How can a small helical protein grip a surface where greasy side chains and prolines lie among charged groups and exposed backbone? It has to cover the nonpolar parts without stranding polar groups away from water. That is the problem posed by this site on an HTH tetR-type domain-containing protein.

Target sequence: MTARTPAQSPEPAPTRAERIGDAALDLLVERGMRGLTHRAVDERAGLPQGSTSNHARTRQALLETAVRRQAEREARVLAPHELPPPGASPGDLADALALALHRYLTDHRSLLVSRYELALEATRRPELRGFFDRAGSAFHDPVTAMMRGAGSPAPGRHALSVIAWCEGLMFSCAAGSFHAAVPSRAELRTGFDELLRGMLTGPPRQDLSGDGRRTRRESPDRP

Starting minibinder, 63 residues: MSRNDRVKERGSEIFFDFLREYLDTGDSPSEVARRMIRKYPELNDPDYRFIFEFYFQLDFLFF

A model of the two together, with the target as the first chain:
């Protein structure tokens, strides 16, 4: 039984670059990094021999094409209305992350496999790793900002724990020992609740004068 | 449409313009991001910046 939504506006036809990128990702999923060649991409994409070389002349350029397509497809896992709102509470973040994880594990499992293939290759290619690192340097980590707004005493460490939990689940379910069963969205949400509670539990630090309570706001909201 | 919904929709549009330009030009993501900040004054508002950065993190958080 599928959970397909009603028909939506037609997507534009894929560009040649998108066809090449999708074929590259498919090959990474099906054959691993060793199966990714310009010839294999042309054959997979239904393009004349030489087409991929015209687009991406070197292996590095082909890998960058794959990374760019990976990024574009991952950005579409959530629709705009499914994003956490500005000023999101920890609960709002947990809702959005649980949905994203569930959607990866149900509708986009192949993107997890291609992500891991590309990530491992980047450990061996400084230029490919630099490509990712430069992308990240322009922006703040919204999970860390959320933890700070929620009053975390260690926002960076707590954000890392959330991210590691997400990464561990995705790897275990996509490639590891637990790929036979996908946690429900509700189970993922509960897991986030348990994790966040362990990080954010405790009275405010200002409860130090007798039995009086001068609690500060514990609001994760922002302007 | 609420303000939050408008911010999500607009922030998403700006992120996809970033991604399109990145794919089209091959410039570094940092350079393209700086152009988006100049092109879209909305990104000076923390609410829009949050949506833009959340998208960025979805794509690159797990690498």
């Amino acid at each position: 039984m599928t959970a397909r939504t009603p028909a939506q506006s037609p997507e534009p036809a894929p560009t040649r670059a998108e066809r090449i990128g999708d074929a590259a990702l498919d090959l990474l999923v099906e054959r691993g990094m060793r199966g990714l060649t310009h010839r294999a991409v042309d054959e997979r994409a239904g393009l004349p021999q030489g087409s991929t070389s015209n687009h991406a002349r070197t292996r590095q350029a082909l890998l960058e094409t794959a990374v760019r397509r990976q990024a574009e497809r991952e950005a579409r896992v959530l629709a705009p209305h499914e994003l956490p709102p500005p000023g999101a509470s920890p609960g709002d973040l947990a809702d959005a992350l649980a949905l994203a994880l569930h959607r990866y594990l149900t509708d986009h499992r192949s993107l997890l496999v291609s992500r891991y293939e590309l990530a491992l290759e980047a450990t061996r290619r400084p230029e490919l790793r630099g490509f990712f690192d430069r992308a990240g340097s322009a922006f703040h980590d919204p999970v860390t900002a959320m933890m700070r707004g929620a009053g975390s005493p260690a926002p960076g460490r707590h954000a890392l724990s959330v991210i590691a939990w997400c990464e561990g689940l995705m790897f275990s379910c996509a490639a590891g020992s637990f790929h036979a069963a996908v946690p429900s969205r509700a189970e993922l949400r509960t897991g986030f609740d348990e994790l966040l509670r362990g990080m954010l539990t405790g009275p405010p630090r200002q409860d130090l004068s007798g039995d009086g309570r001068r609690t500060r706001r514990e609001s994760p909201d922002r302007p | 449409m609420s303000r939050n919904d408008r911010v999500k929709e607009r922030g998403s549009e700006i992120f996809f313009d970033f991604l399109r330009e990145y794919l089209d030009t091959g410039d570094s993501p940092s350079e393209v991001a700086r152009r988006m900040i100049r092109k879209y004054p909305e990104l000076n508002d923390p609410d829009y910046r949050f949506i833009f950065e959340f998208y960025f993190q979805l794509d690159f958080l797990f690498f």

All structures here, and every gain, loss or tie in binding, are computed estimates rather than measurements. Each mutant is built from and compared with the reference, the best design so far. Residues cited with numbers up to 63 are the binder's, and higher numbers are the target's.

What happens with V7→S in the binder's first helix and D47→G in its third?

Result: Computed binding falls steeply, and the start remains the reference. Both original residues rest against P86 in a target loop. The mutant cannot be placed reliably, so lost proline packing and a helix loosened by glycine are only possible explanations.

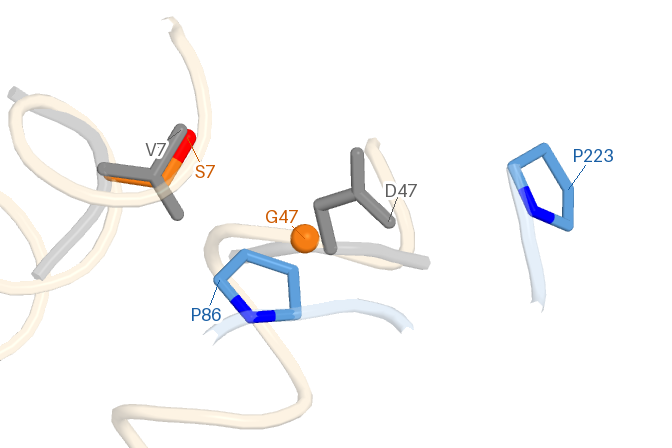
V7→S and D47→G are overlaid on the reference pose near target P86, with old side chains gray, new ones orange and target residues blue. Throughout, dashed lines are the polar contacts of just the one model drawn; the discussion ignores those that don't recur across predictions.

How does the binder fare with K8→G in helix 1 and F54→A in helix 3?

Result: It is predicted to bind far worse. In the reference, K8 hydrogen-bonds to the backbone of target H81 and L83, while F54 lies against L83 and P84. No trustworthy pose emerges for the mutant, but glycine and alanine presumably lack the reach to replace these contacts.

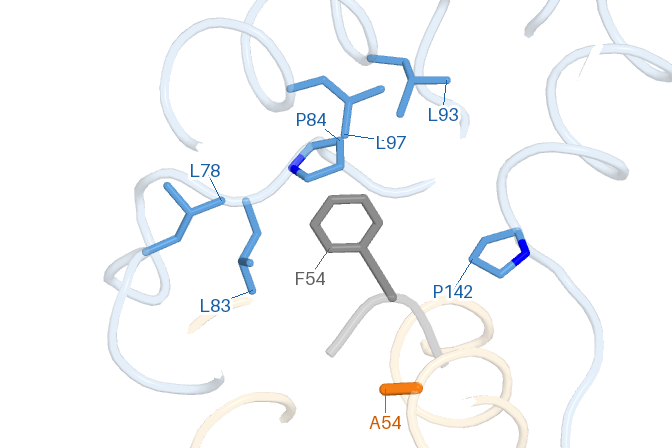
F54→A is overlaid on the reference pose among target L83, P84, L93 and L97.

What do Y55→R and Q57→N, both in helix 3, do together?

Result: Computed binding goes up, and this mutant becomes the reference. R55 keeps the tyrosine's contact with target L83 and adds hydrogen bonds to the backbone of A75 and L78. Position 57 switches its hydrogen bond from D141 to R134. Arginine's long, flexible side chain plausibly suits backbone carbonyls, though either mutation could contribute.

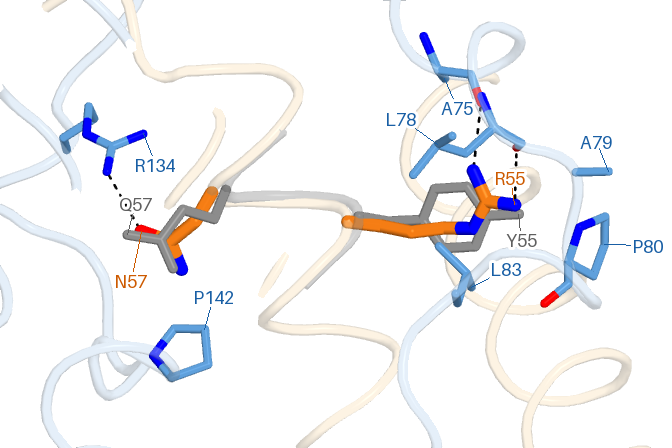
Y55→R and Q57→N appear with target A75, L78, L83, R134 and P142.

Staying in helix 3, what follows from F56→I and D59→F?

Result: The mutant is predicted to bind far more tightly, and both mutations carry forward. Position 56 moves from target S137 to P142, and F59 covers A71 as well as A75. The whole binder shifts, bringing F50 against L93 and F54 against A96. A ring probably suits these alanines better than a carboxylate, which is costly to bury, but the gain belongs to the pair.

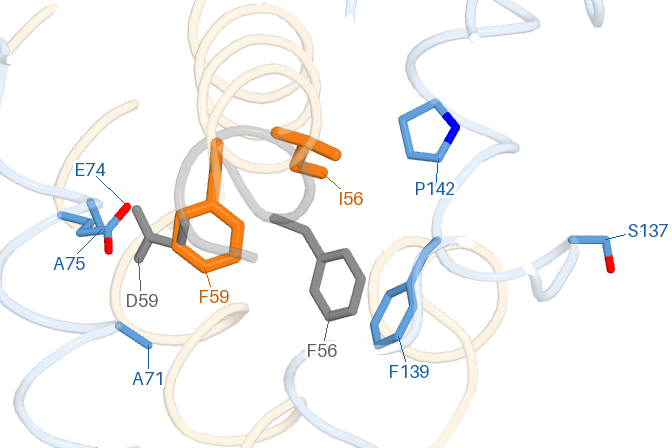
F56→I and D59→F are shown with target A71, A75, S137 and P142.

What if tyrosines enter helices 1 and 2, through D24→Y and S30→Y?

Result: Predicted binding is about the same, so the reference stays. Position 24 exchanges a salt bridge with target R68 for packing against it. Y30 only grazes H140, where serine had no lasting partner, so the added bulk seems to buy little.

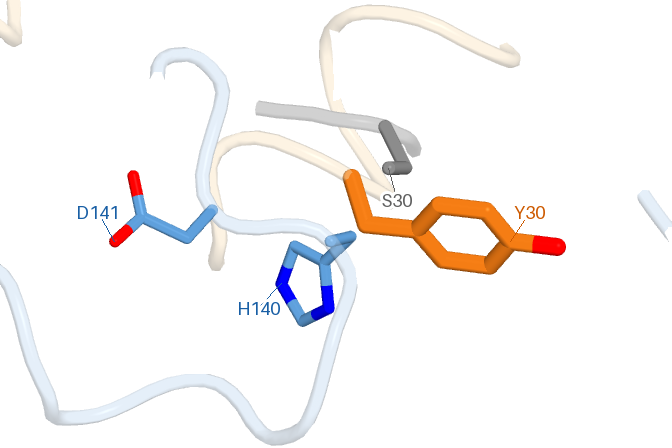
S30→Y is drawn beside target H140 and D141.

How about S12→A in helix 1 with D47→E in helix 3?

Result: Computed binding drops sharply. A12 rests on target P80, which serine only brushed, and E47 still meets P86. Elsewhere, binder F50, I56 and L61 lose touch with L93, P142 and C166, respectively. The local contacts do not explain so large a fall.

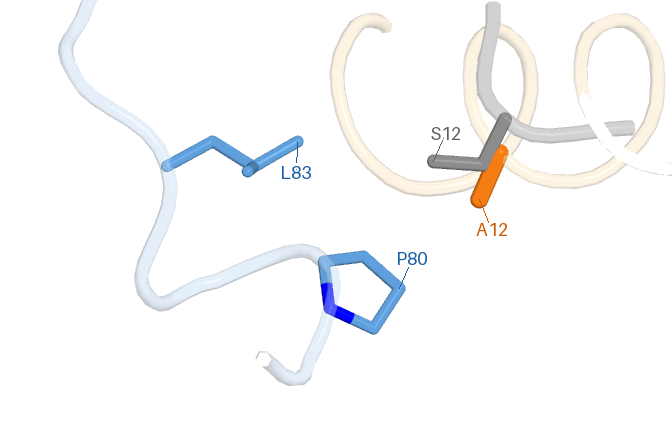
S12→A is shown near target P80 and L83.

What comes of Y22→F in helix 1 and Y40→H in a binder loop?

Result: There is little change in predicted binding, and neither mutation is kept. F22 reaches target F131, R134 and A135, where tyrosine had no stable contact, while position 40 stays off the interface. Binder I56 and F60 lose P142, which may offset the new packing.

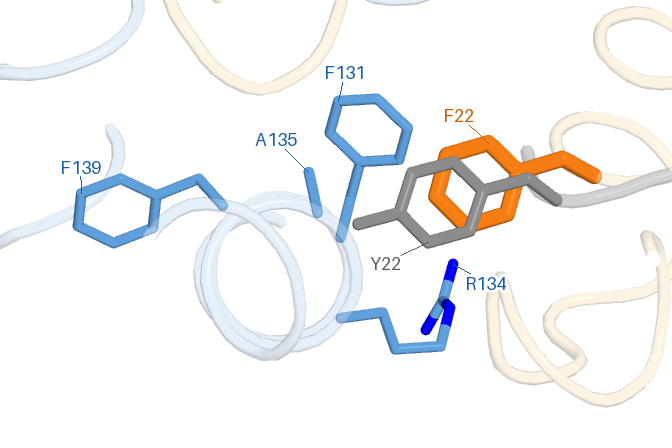
Y22→F appears with target F131, R134 and A135.

What is the effect of S2→T, near the binder's amino terminus, together with R55→Y?

Result: This mutant is predicted to bind worse. Neither residue at position 2 engages the target, which points toward position 55. Yet here tyrosine retains both the L83 contact and the backbone bonds to A75 and L78, so those bonds alone cannot explain a preference for arginine. Charge or shape may matter.

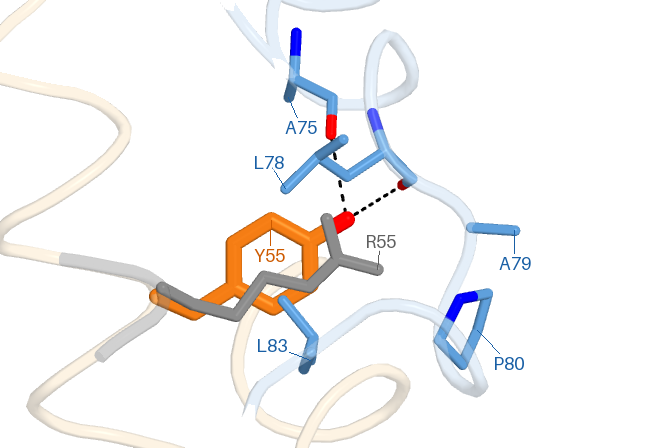
R55→Y is drawn with target A75, L78 and L83.

How does helix 1 respond to K8→S and S12→V?

Result: Computed binding goes down a long way. Of lysine's target partners, serine keeps P80 but gives up P85 and L83, including the backbone hydrogen bond. V12 also settles on P80, while binder F50 and I51 lose packing. The hold on this target loop appears to loosen, though either mutation could be responsible.

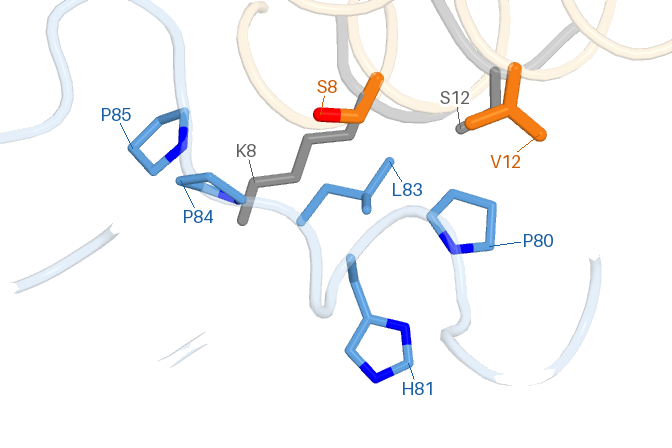
K8→S and S12→V are shown along target P80, H81, L83, P84 and P85.

What about S12→M combined with R55→L?

Result: The pair is predicted to bind more weakly. Methionine lies more fully against target P80 and L83 than serine does. Leucine keeps L83, but its hydrocarbon side chain cannot hydrogen-bond to A75 or L78, a loss that may outweigh the extra packing.

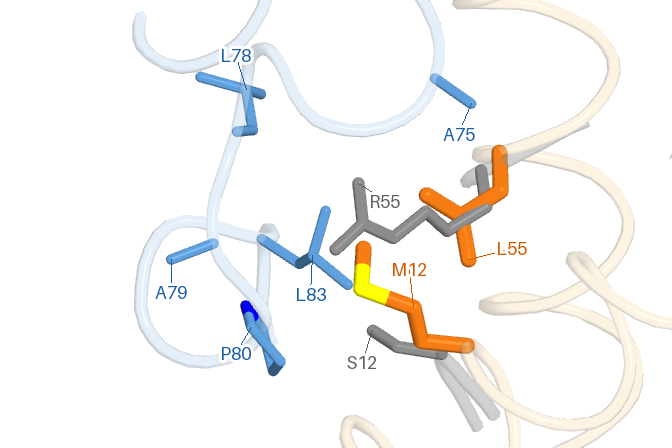
S12→M and R55→L appear with target A75, L78, P80 and L83.

Where do E21→D in helix 1 and N57→Q in helix 3 leave the design?

Result: Computed binding holds roughly level, and the reference is unchanged. Position 21 has no regular target partner in either form. Q57 rests on P142, which asparagine only skims. This tolerance hints that the earlier gain from Y55→R and Q57→N owes more to arginine.

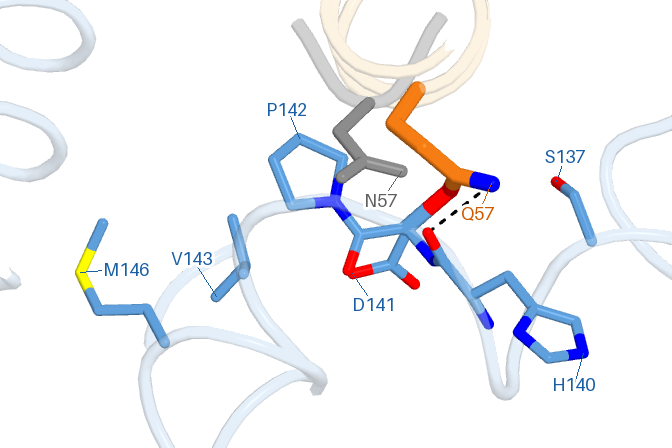
N57→Q is drawn among target D141, P142, V143 and M146.

What happens when helix 3 takes D47→T and R55→V?

Result: Predicted binding declines. Threonine still touches target P86 and valine still touches L83, but the bonds to the A75 and L78 backbone disappear. Both new residues are also beta-branched, which tends to disfavor a helix and could add to the cost.

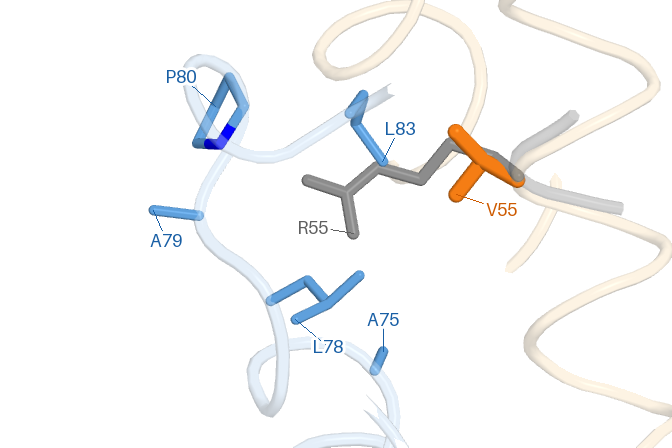
R55→V is shown beside target A75, L78 and L83.

How do Y22→M in helix 1 and F59→Y in helix 3 compare with the reference?

Result: The mutant is predicted to bind better and takes over as the reference. M22 gains a contact with target A135. Y59 keeps the ring's packing on A71 and A75 and adds a hydrogen bond to the A135 backbone. Linking two target helices may help, although the methionine's share cannot be separated.

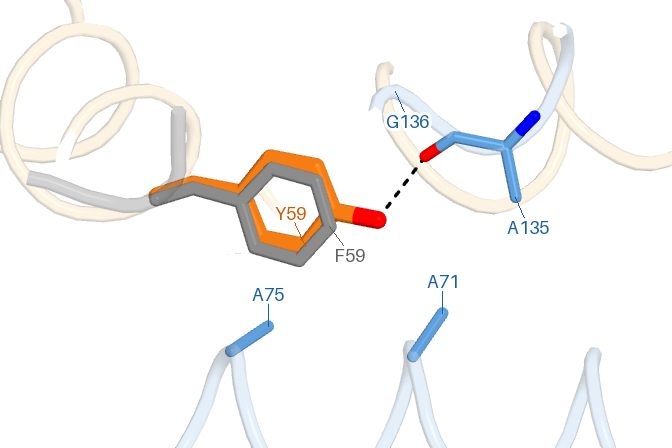
F59→Y appears with target A71, A75, A135 and G136.

What follows from F16→V in helix 1 and F63→R at the binder's carboxyl terminus?

Result: Computed binding goes down. Valine loses the ring's contacts with target A75 and R76. R63 forms a salt bridge with E74 and bonds to the A135 backbone, but it gives up packing on residues including A71 and F132 and sits near the positive R115. Lost aromatic surface and repulsion may together outweigh the new bonds.

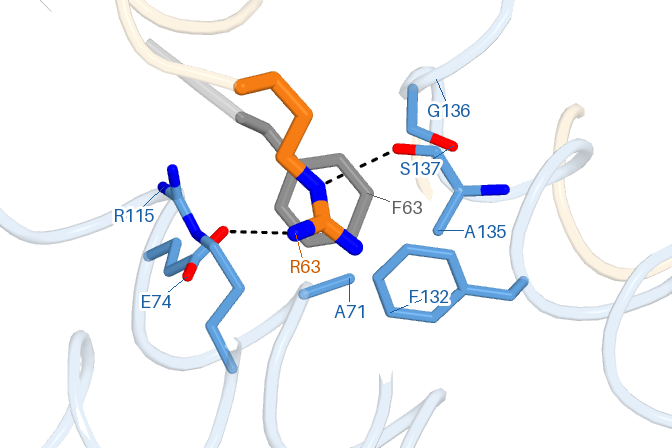
F63→R is drawn with target A71, E74, R115, F132 and A135.

What if L23→Q, late in helix 1, is paired with G26→Y in the following loop?

Result: Weaker binding is predicted. Q23 hydrogen-bonds to target R68 but lacks leucine's contacts with A71 and A135. Y26 lies against and bonds to R134, which glycine scarcely reached. These polar links, which compete with water, seem a poor trade for nonpolar packing.

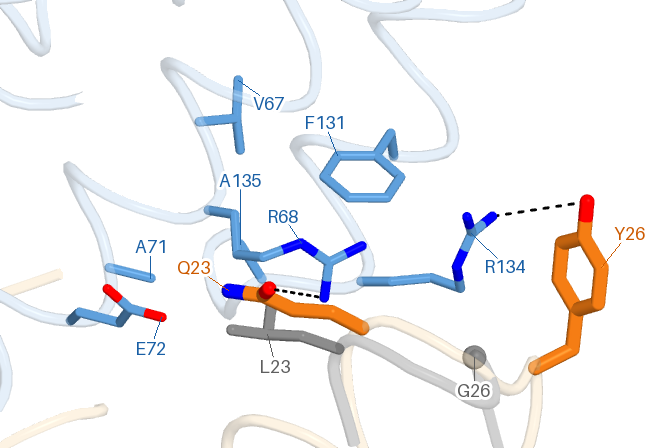
L23→Q and G26→Y are shown with target R68, A71, R134 and A135.

How does the design fare with K8→R in helix 1 and P29→V in helix 2?

Result: It is predicted to bind about as well, and the reference stands. Like lysine, arginine bonds to the backbone of target L83, adding H81 while losing P85. V29 keeps proline's contact with F139 and adds P142. Either long, basic residue appears to serve at position 8.

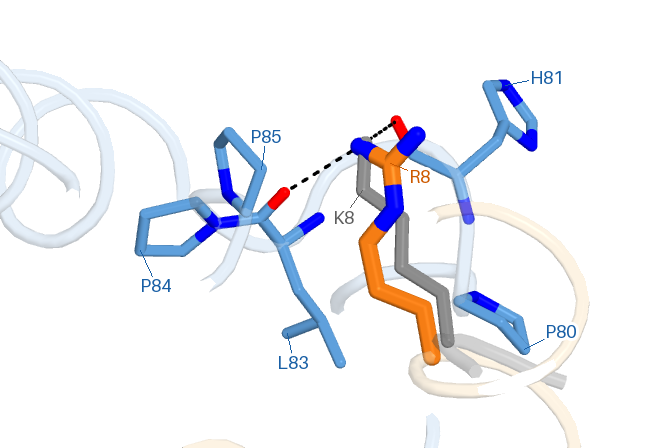
K8→R appears along target P80, H81, L83 and P85.

The best design overall carries Y22→M, Y55→R, F56→I, Q57→N and D59→Y, and is predicted to bind far more tightly than the start.

Final sequence: MSRNDRVKERGSEIFFDFLREMLDTGDSPSEVARRMIRKYPELNDPDYRFIFEFRINLYFLFF

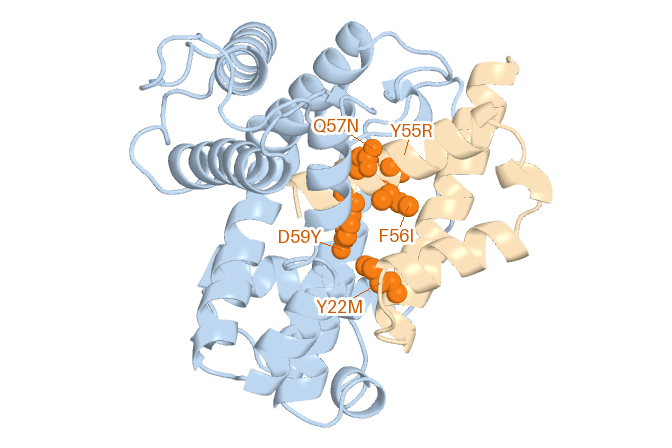
The final complex shows the target in pale blue and the binder in pale orange, with side chains that differ from the start as orange spheres.

The predictions favor a binder whose third helix presents a broad nonpolar face. F50, I51 and F54 cover the target region from L83 to L97, I56 and F60 meet P142, and L58, L61 and F62 reach the patch around A100, I163 and M170. Position 59 is best served by an aromatic ring over A71 and A75, with tyrosine also reaching the A135 backbone. Hydrophobic side chains at 16, 22, 23 and 63 extend that cover.

Along the target backbone from A75 to L83, the favored residues are long hydrogen-bond donors: lysine or arginine at binder position 8 and arginine at 55. Position 57 accepts either amide, while S12 and D47 are safest kept, for reasons the contacts leave unclear.

Because the mutations come in pairs, advice on any one position is an inference. With that caution, the predictions argue against shrinking residues 8, 16 or 54, replacing R55, or trading nonpolar packing at 23 and 63 for polar bonds.